# Nanobody variants against a creatinase N-terminal domain-containing protein from Terriglobia

Target sequence: MTSQVQKLQEMMKQLGLAAVVFEPGAAMLSLSGVRWGRSERTFVLVAAQTGEPAFVLPAFEEKRARELIRAADLRMWQEDESPFAAVIDVLRSRGVTSGRVGLEESVRFFIYDGLRRLAPQFEYISAGPQRLGLGPG

Starting nanobody sequence: QLQLVESGGGLVQAGGSMRLSCAASGSISGYRMGWHRQAPGKQRELVAAIGSSNTSYDDSVKGRFTISRDNTKNTVYLQMNSLKVEDTAVYYCARFLFFTNEFDYWGQGTQVTVSS

The two are predicted to dock like this:
């Protein structure tokens, strides 16, 4: 599992991706060991080229998340806050203020739309798991 | 490739305080770091951990120990207050593998001895 994060980060450097965003699915599971359901409430994993990836998740899920997602950076958003602002805050905390942000190919449009409205300075691109070095060998 | 060097250990009376430092040879920004200890005849055990947004502590040290970091100096600290004889151990700094409590780098350790 941790070797998959290292592979991702090496590929991000080669592709010039300052960050990549994942929703629940095969790529998130492969990277983090976390299985989570998709809903209308934003739950994403955010990775920069170095350092630990961070989960951004609804605050009302905090107790469940801390039980199921150990040894990870967990960033909560409240129901009266933008989850996309929380993602941008994670990026800023990783020193990512500009550049290219990948969205793993299964990430839903509303994630992209929310991010681009708050942070139009980034170039957003769709990236499949094979391009990110996460596909089967 | 990453080297971690602990310092600040020594002899201290019970009830006293001591601050440990862990200097890294490269950037630790964005990495989860931890202090571990190993008492004679025992396994290494996690004492405190610090990530990007949180800290955690073993129950035996909560309220007495504080982990902190200065990413611009690539340094992790452990402030130890109200020391007990049971805190006597070699203290190690380590960097965690992502999403685990396993480590990819350890320091050489610094001895802390608490006298009664």
């Amino acid at each position: 599992m941790t070797s998959q994060v290292q592979k991702l980060q090496e590929m991000m450097k080669q592709l010039g991706l300052a960050a990549v965003v994942f929703e629940p699915g095969a790529a998130m599971l492969s990277l983090s060991g976390v299985r989570w359901g998709r809903s209308e409430r934003t739950f994403v994993l955010v990775a920069a080229q170095t350092g630990e990836p961070a989960f951004v998740l609804p605050a009302f899920e905090e107790k469940r998340a801390r039980e199921l997602i150990r040894a990870a950076d967990l960033r909560m958003w409240q129901e009266d806050e933008s989850p996309f602002a929380a993602v941008i805050d994670v990026l800023r905390s990783r020193g990512v203020t500009s550049g290219r942000v990948g969205l793993e190919e299964s990430v839903r449009f509303f994630i992209y739309d929310g991010l681009r409205r708050l942070a139009p300075q980034f170039e957003y691109i769709s990236a499949g798991p094979q391009r990110l070095g996460l596909g089967p060998g | 490739q990453l080297q971690l060097v602990e310092s600040g250990g020594g002899l201290v009376q019970a009830g006293g305080s001591m601050r440990l430092s862990c200097a890294a040879s490269g950037s630790i920004s964005g990495y989860r770091m931890g202090w571990h200890r190993q008492a004679p005849g025992k396994q290494r055990e996690l004492v405190a951990a610090i990530g990007s947004s949180n800290t955690s502590y073993d129950d035996s040290v909560k309220g007495r120990f504080t982990i902190s970091r200065d990413n611009t100096k690539n340094t992790v600290y452990l402030q130890m207050n109200s020391l007990k004889v049971e805190d006597t151990a070699v203290y190690y700094c380590a960097r965690f593998l992502f999403f685990t409590n396993e480590f990819d780098y350890w320091g050489q350790g610094t001895q802390v001895t608490v006298s009664s």

The target site combined loop residues (including Met1, Thr50 to Pro53 and Arg70 to Ala72), helical residues (including Val5, Leu31, Ser32 and Arg94), and the strand residues Phe55 and Asp73. The starting nanobody placed CDR1 mainly by target Gly51 and Glu52, CDR2 by Asp73, and CDR3 on the nonpolar patch around Val5 and Pro53.

All structures and binding outcomes here were computed, not measured. Numbering runs sequentially along each chain, without an antibody scheme. Each candidate was built on the baseline, the best design up to that point.

## 1. R32F and S53H

In the starting design, binder Arg32 rested on target Ala71, while binder Ser53 hydrogen-bonded to target Asp73 and touched Arg75. The candidate ranked far lower and was dropped. It could not be placed reliably on the target, and neither substitution could be blamed individually.

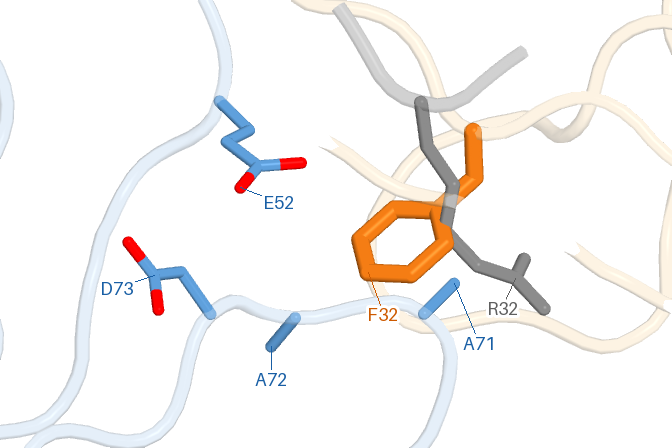
R32F near target Glu52, Ala71 and Asp73, with the old side chain in gray, the new one in orange and target residues in blue. Each close-up shows one of several predicted models, with close polar atoms joined by dashes; the text goes by what most predictions agree on, which may be fewer bonds.

## 2. F99P

Binder Phe99, in CDR3, lay against target Val5, Leu31, Ser32, Pro53, Phe55 and Ala72. With proline there, the design was expected to be a stronger binder, and it became the baseline.

Pro99 touched only target Ser32, and the pose shifted. In CDR1, Tyr31 gained a hydrogen bond to the target Gly51 backbone and contact with Glu52, while the Arg32 backbone bonded to target Glu52. CDR2 lost its hydrogen bonds to target Glu52 and Asp73. The smaller, more rigid residue may have let CDR1 settle more favorably, outweighing the lost packing.

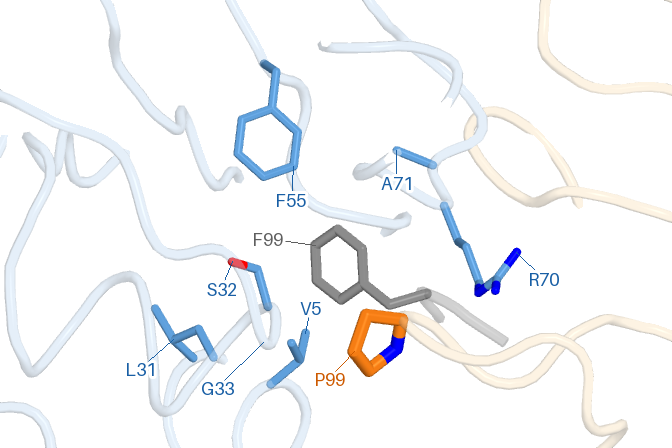
F99P beside target Val5, Leu31, Ser32 and Phe55.

## 3. S29T and G30H

In CDR1, Ser29 grazed target Gly51, and Gly30 shared a backbone-to-backbone hydrogen bond with target Glu52. The pair ranked higher and joined F99P in the baseline.

His30 kept the backbone bond and also reached target Arg94, leaning on it and hydrogen-bonding to it. Thr29 made no lasting contact. Histidine, whose ring can both pack and accept a hydrogen bond, was the likelier contributor, though this candidate did not separate the substitutions.

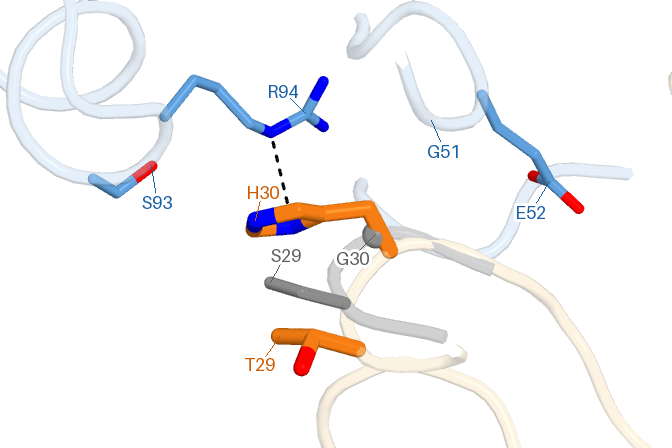
G30H and S29T near target Gly51, Glu52 and Arg94.

## 4. Y31S and P99G

Binder Tyr31 covered target Gly51 and Glu52 and bonded to the Gly51 backbone; binder Pro99 touched target Ser32. Weaker binding was predicted, so the baseline stood.

Ser31 hydrogen-bonded to target Glu52, and binder Gly99 and Asn101 to target Arg70. However, the backbones of binder His30 and Arg32 released target Glu52. The new bonds apparently did not make up for that loss.

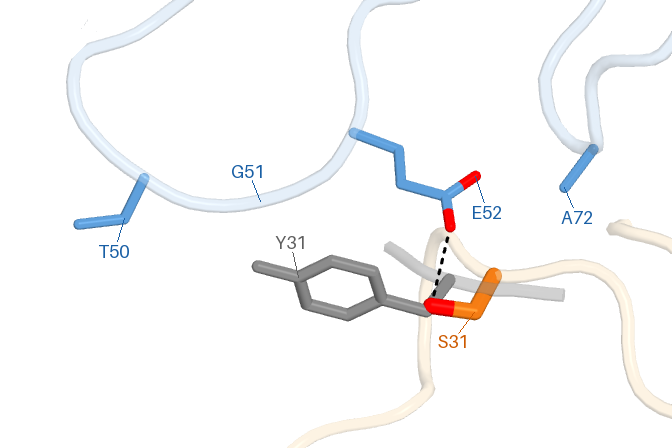
Y31S next to target Thr50, Gly51 and Glu52.

## 5. T29R and P99F

Binder Thr29 had no stable partner, and Pro99 sat against target Ser32. This candidate ranked lower and was set aside.

Arg29 found no steady partner either. Phe99 spread across the target's nonpolar patch, but binder Tyr31 lost its packing against target Glu52, and binder Arg32 its backbone bond to that residue. Bulk at position 99 seemed to come at CDR1's expense.

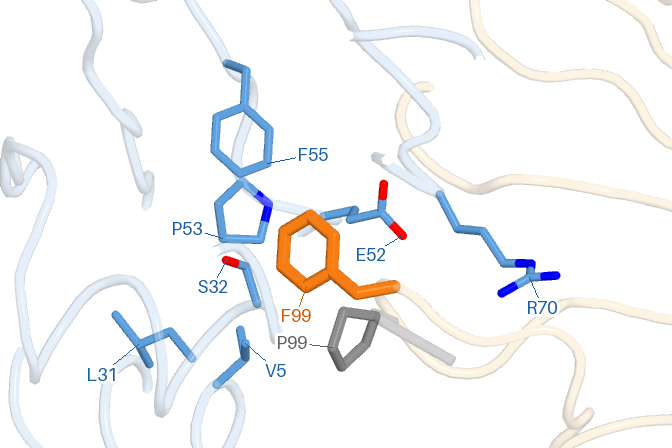
P99F among target Val5, Leu31, Pro53 and Phe55.

## 6. P99F

Binder Pro99, in contact with target Ser32, was replaced alone. The result was expected to be a weaker binder, and proline stayed.

Phe99 again packed widely, and binder His30 gained a hydrogen bond to target Asp73. Yet the Tyr31 and Arg32 contacts that had arrived with proline disappeared. Phenylalanine was thus enough to lower the ranking without T29R, probably by unsettling CDR1.

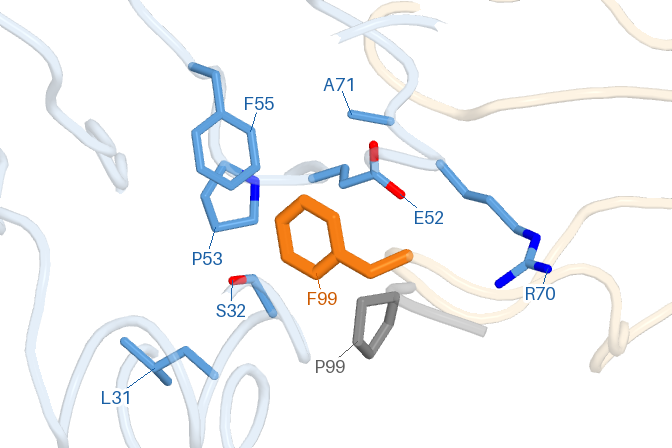
P99F with target Ser32, Glu52, Phe55 and Ala71.

## 7. H30G and P99F

Binder His30 engaged target Arg94 and the Glu52 backbone, while Pro99 met target Ser32. Reverting both left the candidate far below the baseline.

The pose shifted, and the contacts resembled those of the start, with CDR2 bonding to target Glu52 and Asp73. Gly30 kept its backbone bond but had no side chain to reach target Arg94. The larger drop than with P99F alone supported a contribution from the histidine.

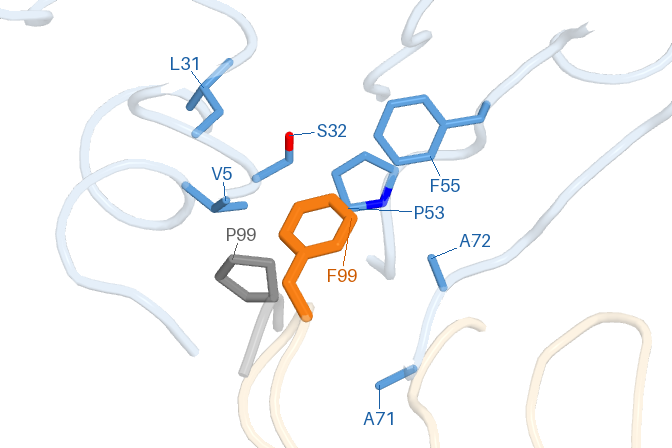
P99F near target Val5, Pro53, Phe55 and Ala72.

## 8. R32K

In CDR1, Arg32 lay along target Ala71 and Ala72, its backbone bonded to target Glu52. Although lysine preserved the charge, predicted binding was much weaker, and arginine was retained.

Lys32 kept the backbone bond but left both alanines, and binder Ser52 lost its hydrogen bonds to target Ala72. Arginine's flat guanidinium group may have supplied a packing surface that also helped position CDR2.

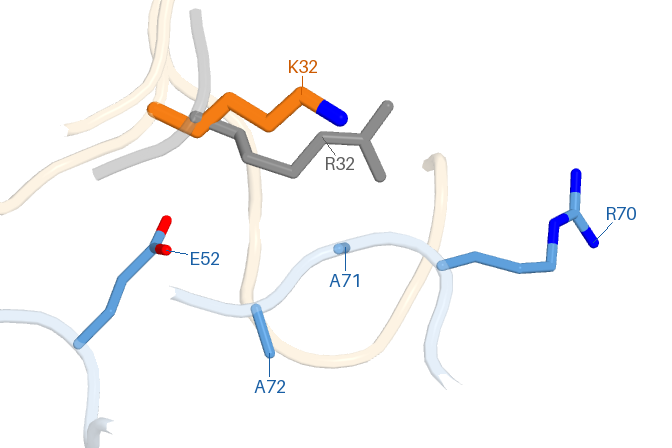
R32K beside target Glu52, Ala71 and Ala72.

## 9. L97I and N101E

In CDR3, Leu97 contacted target Met1, and Asn101 contacted target Arg70. The combination ranked lower and was not kept.

Glu101 formed a salt bridge with target Arg70, whereas Ile97 merely brushed target Ser3. Salt bridges exposed to water often add little, so the lost leucine packing may have mattered more, but neither substitution was tested alone.

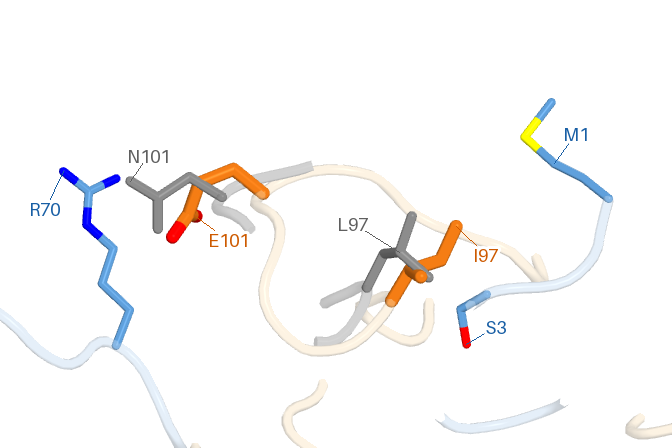
N101E and L97I with target Met1, Ser3 and Arg70.

## 10. Y31N

Binder Tyr31 lay over target Gly51 and Glu52, hydrogen-bonding to the former's backbone. Asparagine was expected to make a weaker binder, leaving the baseline unchanged.

Asn31 made only glancing contact with target Glu52 and Ala72. As with serine in candidate 4, a short polar side chain seemed unable to replace the aromatic ring's cover of this loop.

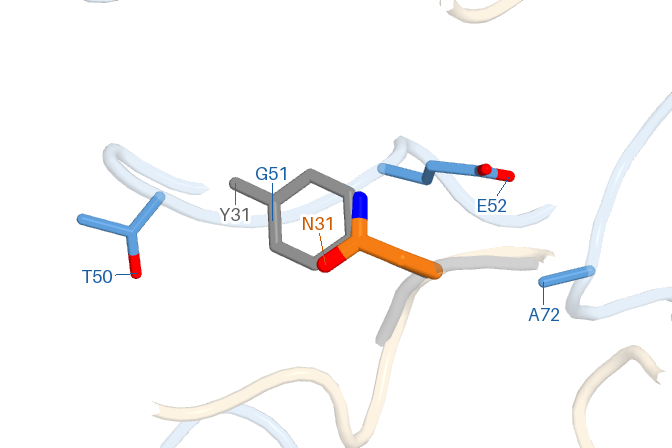
Y31N near target Gly51, Glu52 and Ala72.

## 11. H30K and D104L

Binder His30 bonded to target Glu52 and Arg94; Asp104, in CDR3, had no persistent target contact. This pair ranked much lower and was discarded.

No dependable pose emerged. Lysine may have been repelled by target Arg94, or losing Asp104 may have disturbed CDR3, but there were no contacts to test either idea.

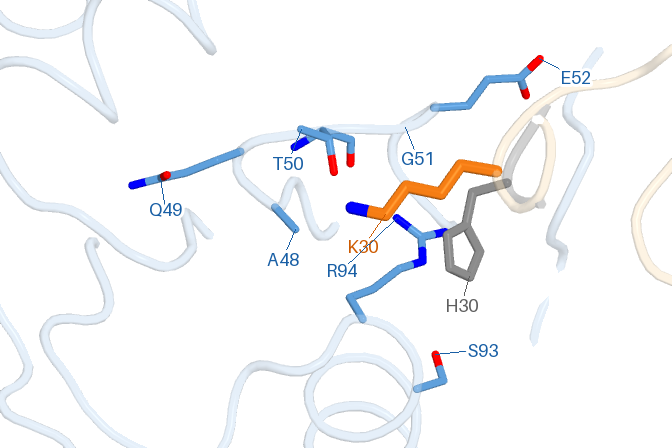
H30K laid onto the baseline's pose, near target Glu52, Ser93 and Arg94.

## 12. H30Q and S52N

Binder His30 held target Arg94 and the Glu52 backbone, and Ser52, in CDR2, bonded to the backbone of target Ala72. The prediction was for weaker binding, so neither substitution was carried forward.

Asn52 kept a backbone bond to target Ala72 and added a hydrogen bond to Asp73. Gln30 touched target Gly51 and Arg94 but made none of histidine's hydrogen bonds, a loss that plausibly outweighed the CDR2 gain.

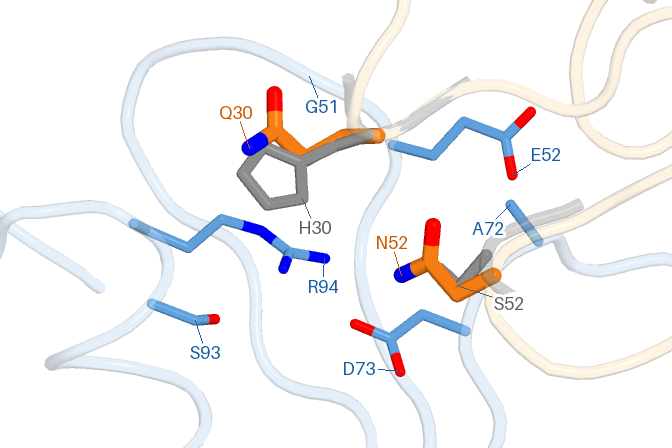
H30Q and S52N among target Gly51, Ala72, Asp73 and Arg94.

## 13. F98N and N101T

In CDR3, Phe98 nestled among target Val5, Ser32, Glu52, Pro53, Phe55 and Ala71, while Asn101 touched target Arg70. The candidate fell far below the baseline.

Its placement on the target was uncertain. Putting a small amide where a ring had covered mostly nonpolar surface was the likelier cause, though N101T could have contributed.

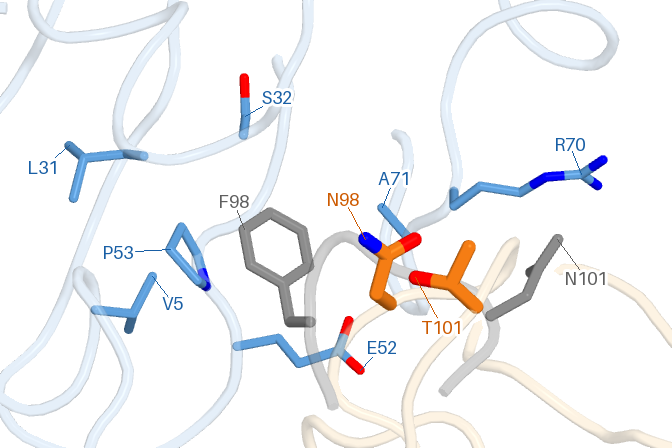
F98N and N101T laid onto the baseline's pose, by target Val5, Pro53 and Arg70.

## 14. H30I

Binder His30, partner to target Glu52 and Arg94, was changed on its own. A much weaker binder was predicted, and histidine remained.

Like glutamine, Ile30 rested against target Gly51 and Arg94 without the hydrogen bonds. Packing alone appeared insufficient here, and isoleucine's branching near the main chain may have hindered backbone pairing with target Glu52.

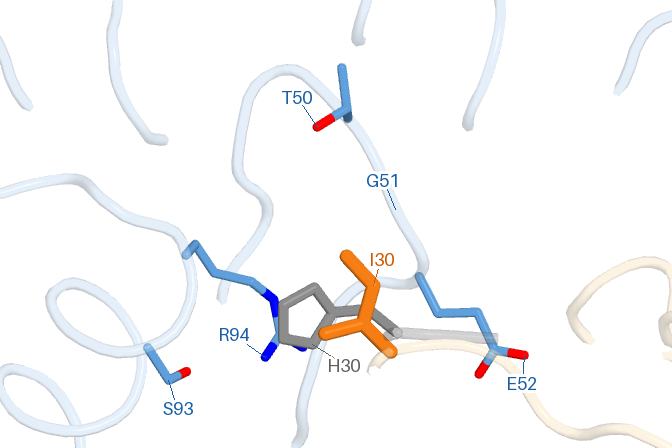
H30I beside target Gly51, Glu52 and Arg94.

## 15. R32H and F98Y

Binder Arg32 contacted target Glu52, Ala71 and Ala72, and Phe98 occupied the target's nonpolar patch. Together the substitutions ranked far lower and were dropped.

In a shifted pose, His32 hydrogen-bonded to target Glu52 and the Ala71 backbone, but binder Ser52 lost its bonds to target Ala72. Tyr98 no longer reached target Val5, Pro53 or Phe55. Its hydroxyl may have suited that patch poorly, while the CDR2 loss echoed R32K.

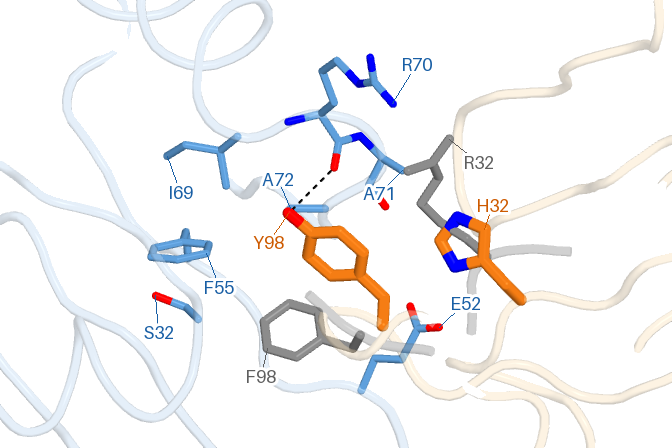
F98Y and R32H near target Glu52, Phe55, Ala71 and Ala72.

## 16. G51N and L97N

The binder's Gly51, in CDR2, lightly touched target Ala72, and its Leu97 met target Met1. Expected to bind much more weakly, this candidate did not replace the baseline.

No trustworthy complex was obtained to explain the result. Crowding at binder position 51 and lost nonpolar contact at 97 were both possible.

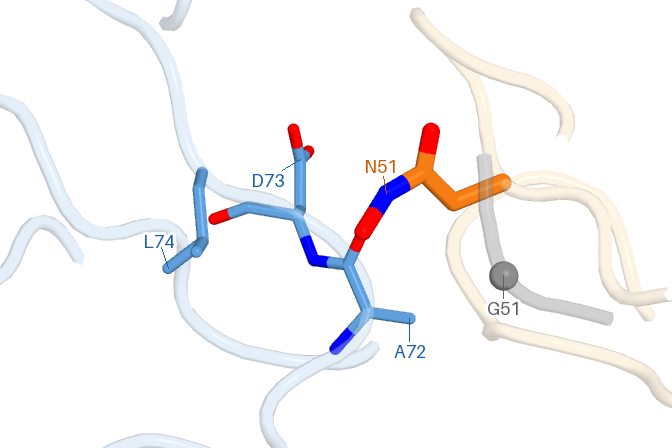
Binder G51N next to target Ala72, Asp73 and Leu74.

## The best design

Candidate 3, carrying S29T, G30H and F99P, was the best overall. It ranked far higher than the start, and its interface was predicted with moderate confidence.

Final sequence: QLQLVESGGGLVQAGGSMRLSCAASGSITHYRMGWHRQAPGKQRELVAAIGSSNTSYDDSVKGRFTISRDNTKNTVYLQMNSLKVEDTAVYYCARFLFPTNEFDYWGQGTQVTVSS

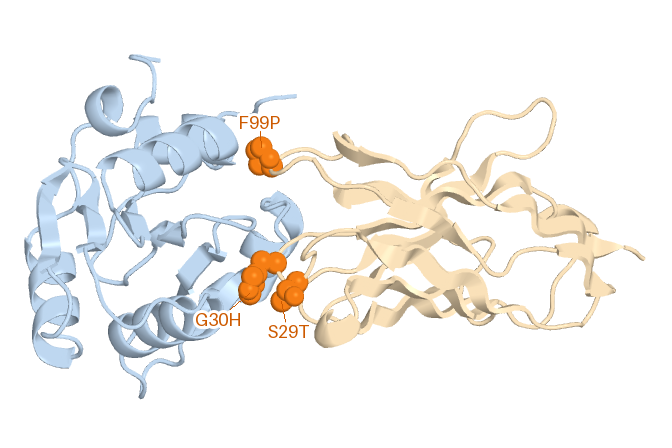
The whole final complex, with the target in pale blue, the binder in pale orange and side chains that differ from the start as orange spheres.

## What this target wants from a binder

The predictions favored a CDR1 whose backbone bonded to target Glu52, supported by specific side chains: histidine at 30 to pack and hydrogen-bond with target Arg94, tyrosine at 31 over target Gly51 and Glu52, and arginine at 32 along target Ala71 and Ala72. In the preferred pose, binder Ser52 also held the target Ala72 backbone.

In CDR3, they favored phenylalanine at 98 on the target's Val5, Pro53 and Phe55 patch, followed by a compact proline at 99. Binder Leu97 and Asn101 flanked these, touching target Met1 and Arg70, respectively. Evidence for binder positions 52, 97, 98 and 101 came only from paired substitutions.

The predictions argued against phenylalanine at 99, lysine at 32, isoleucine at 30, short polar residues at 31 and, less directly, more polar residues at 98. Extra packing or new hydrogen bonds elsewhere did not pay when CDR1 lost contacts with target Glu52.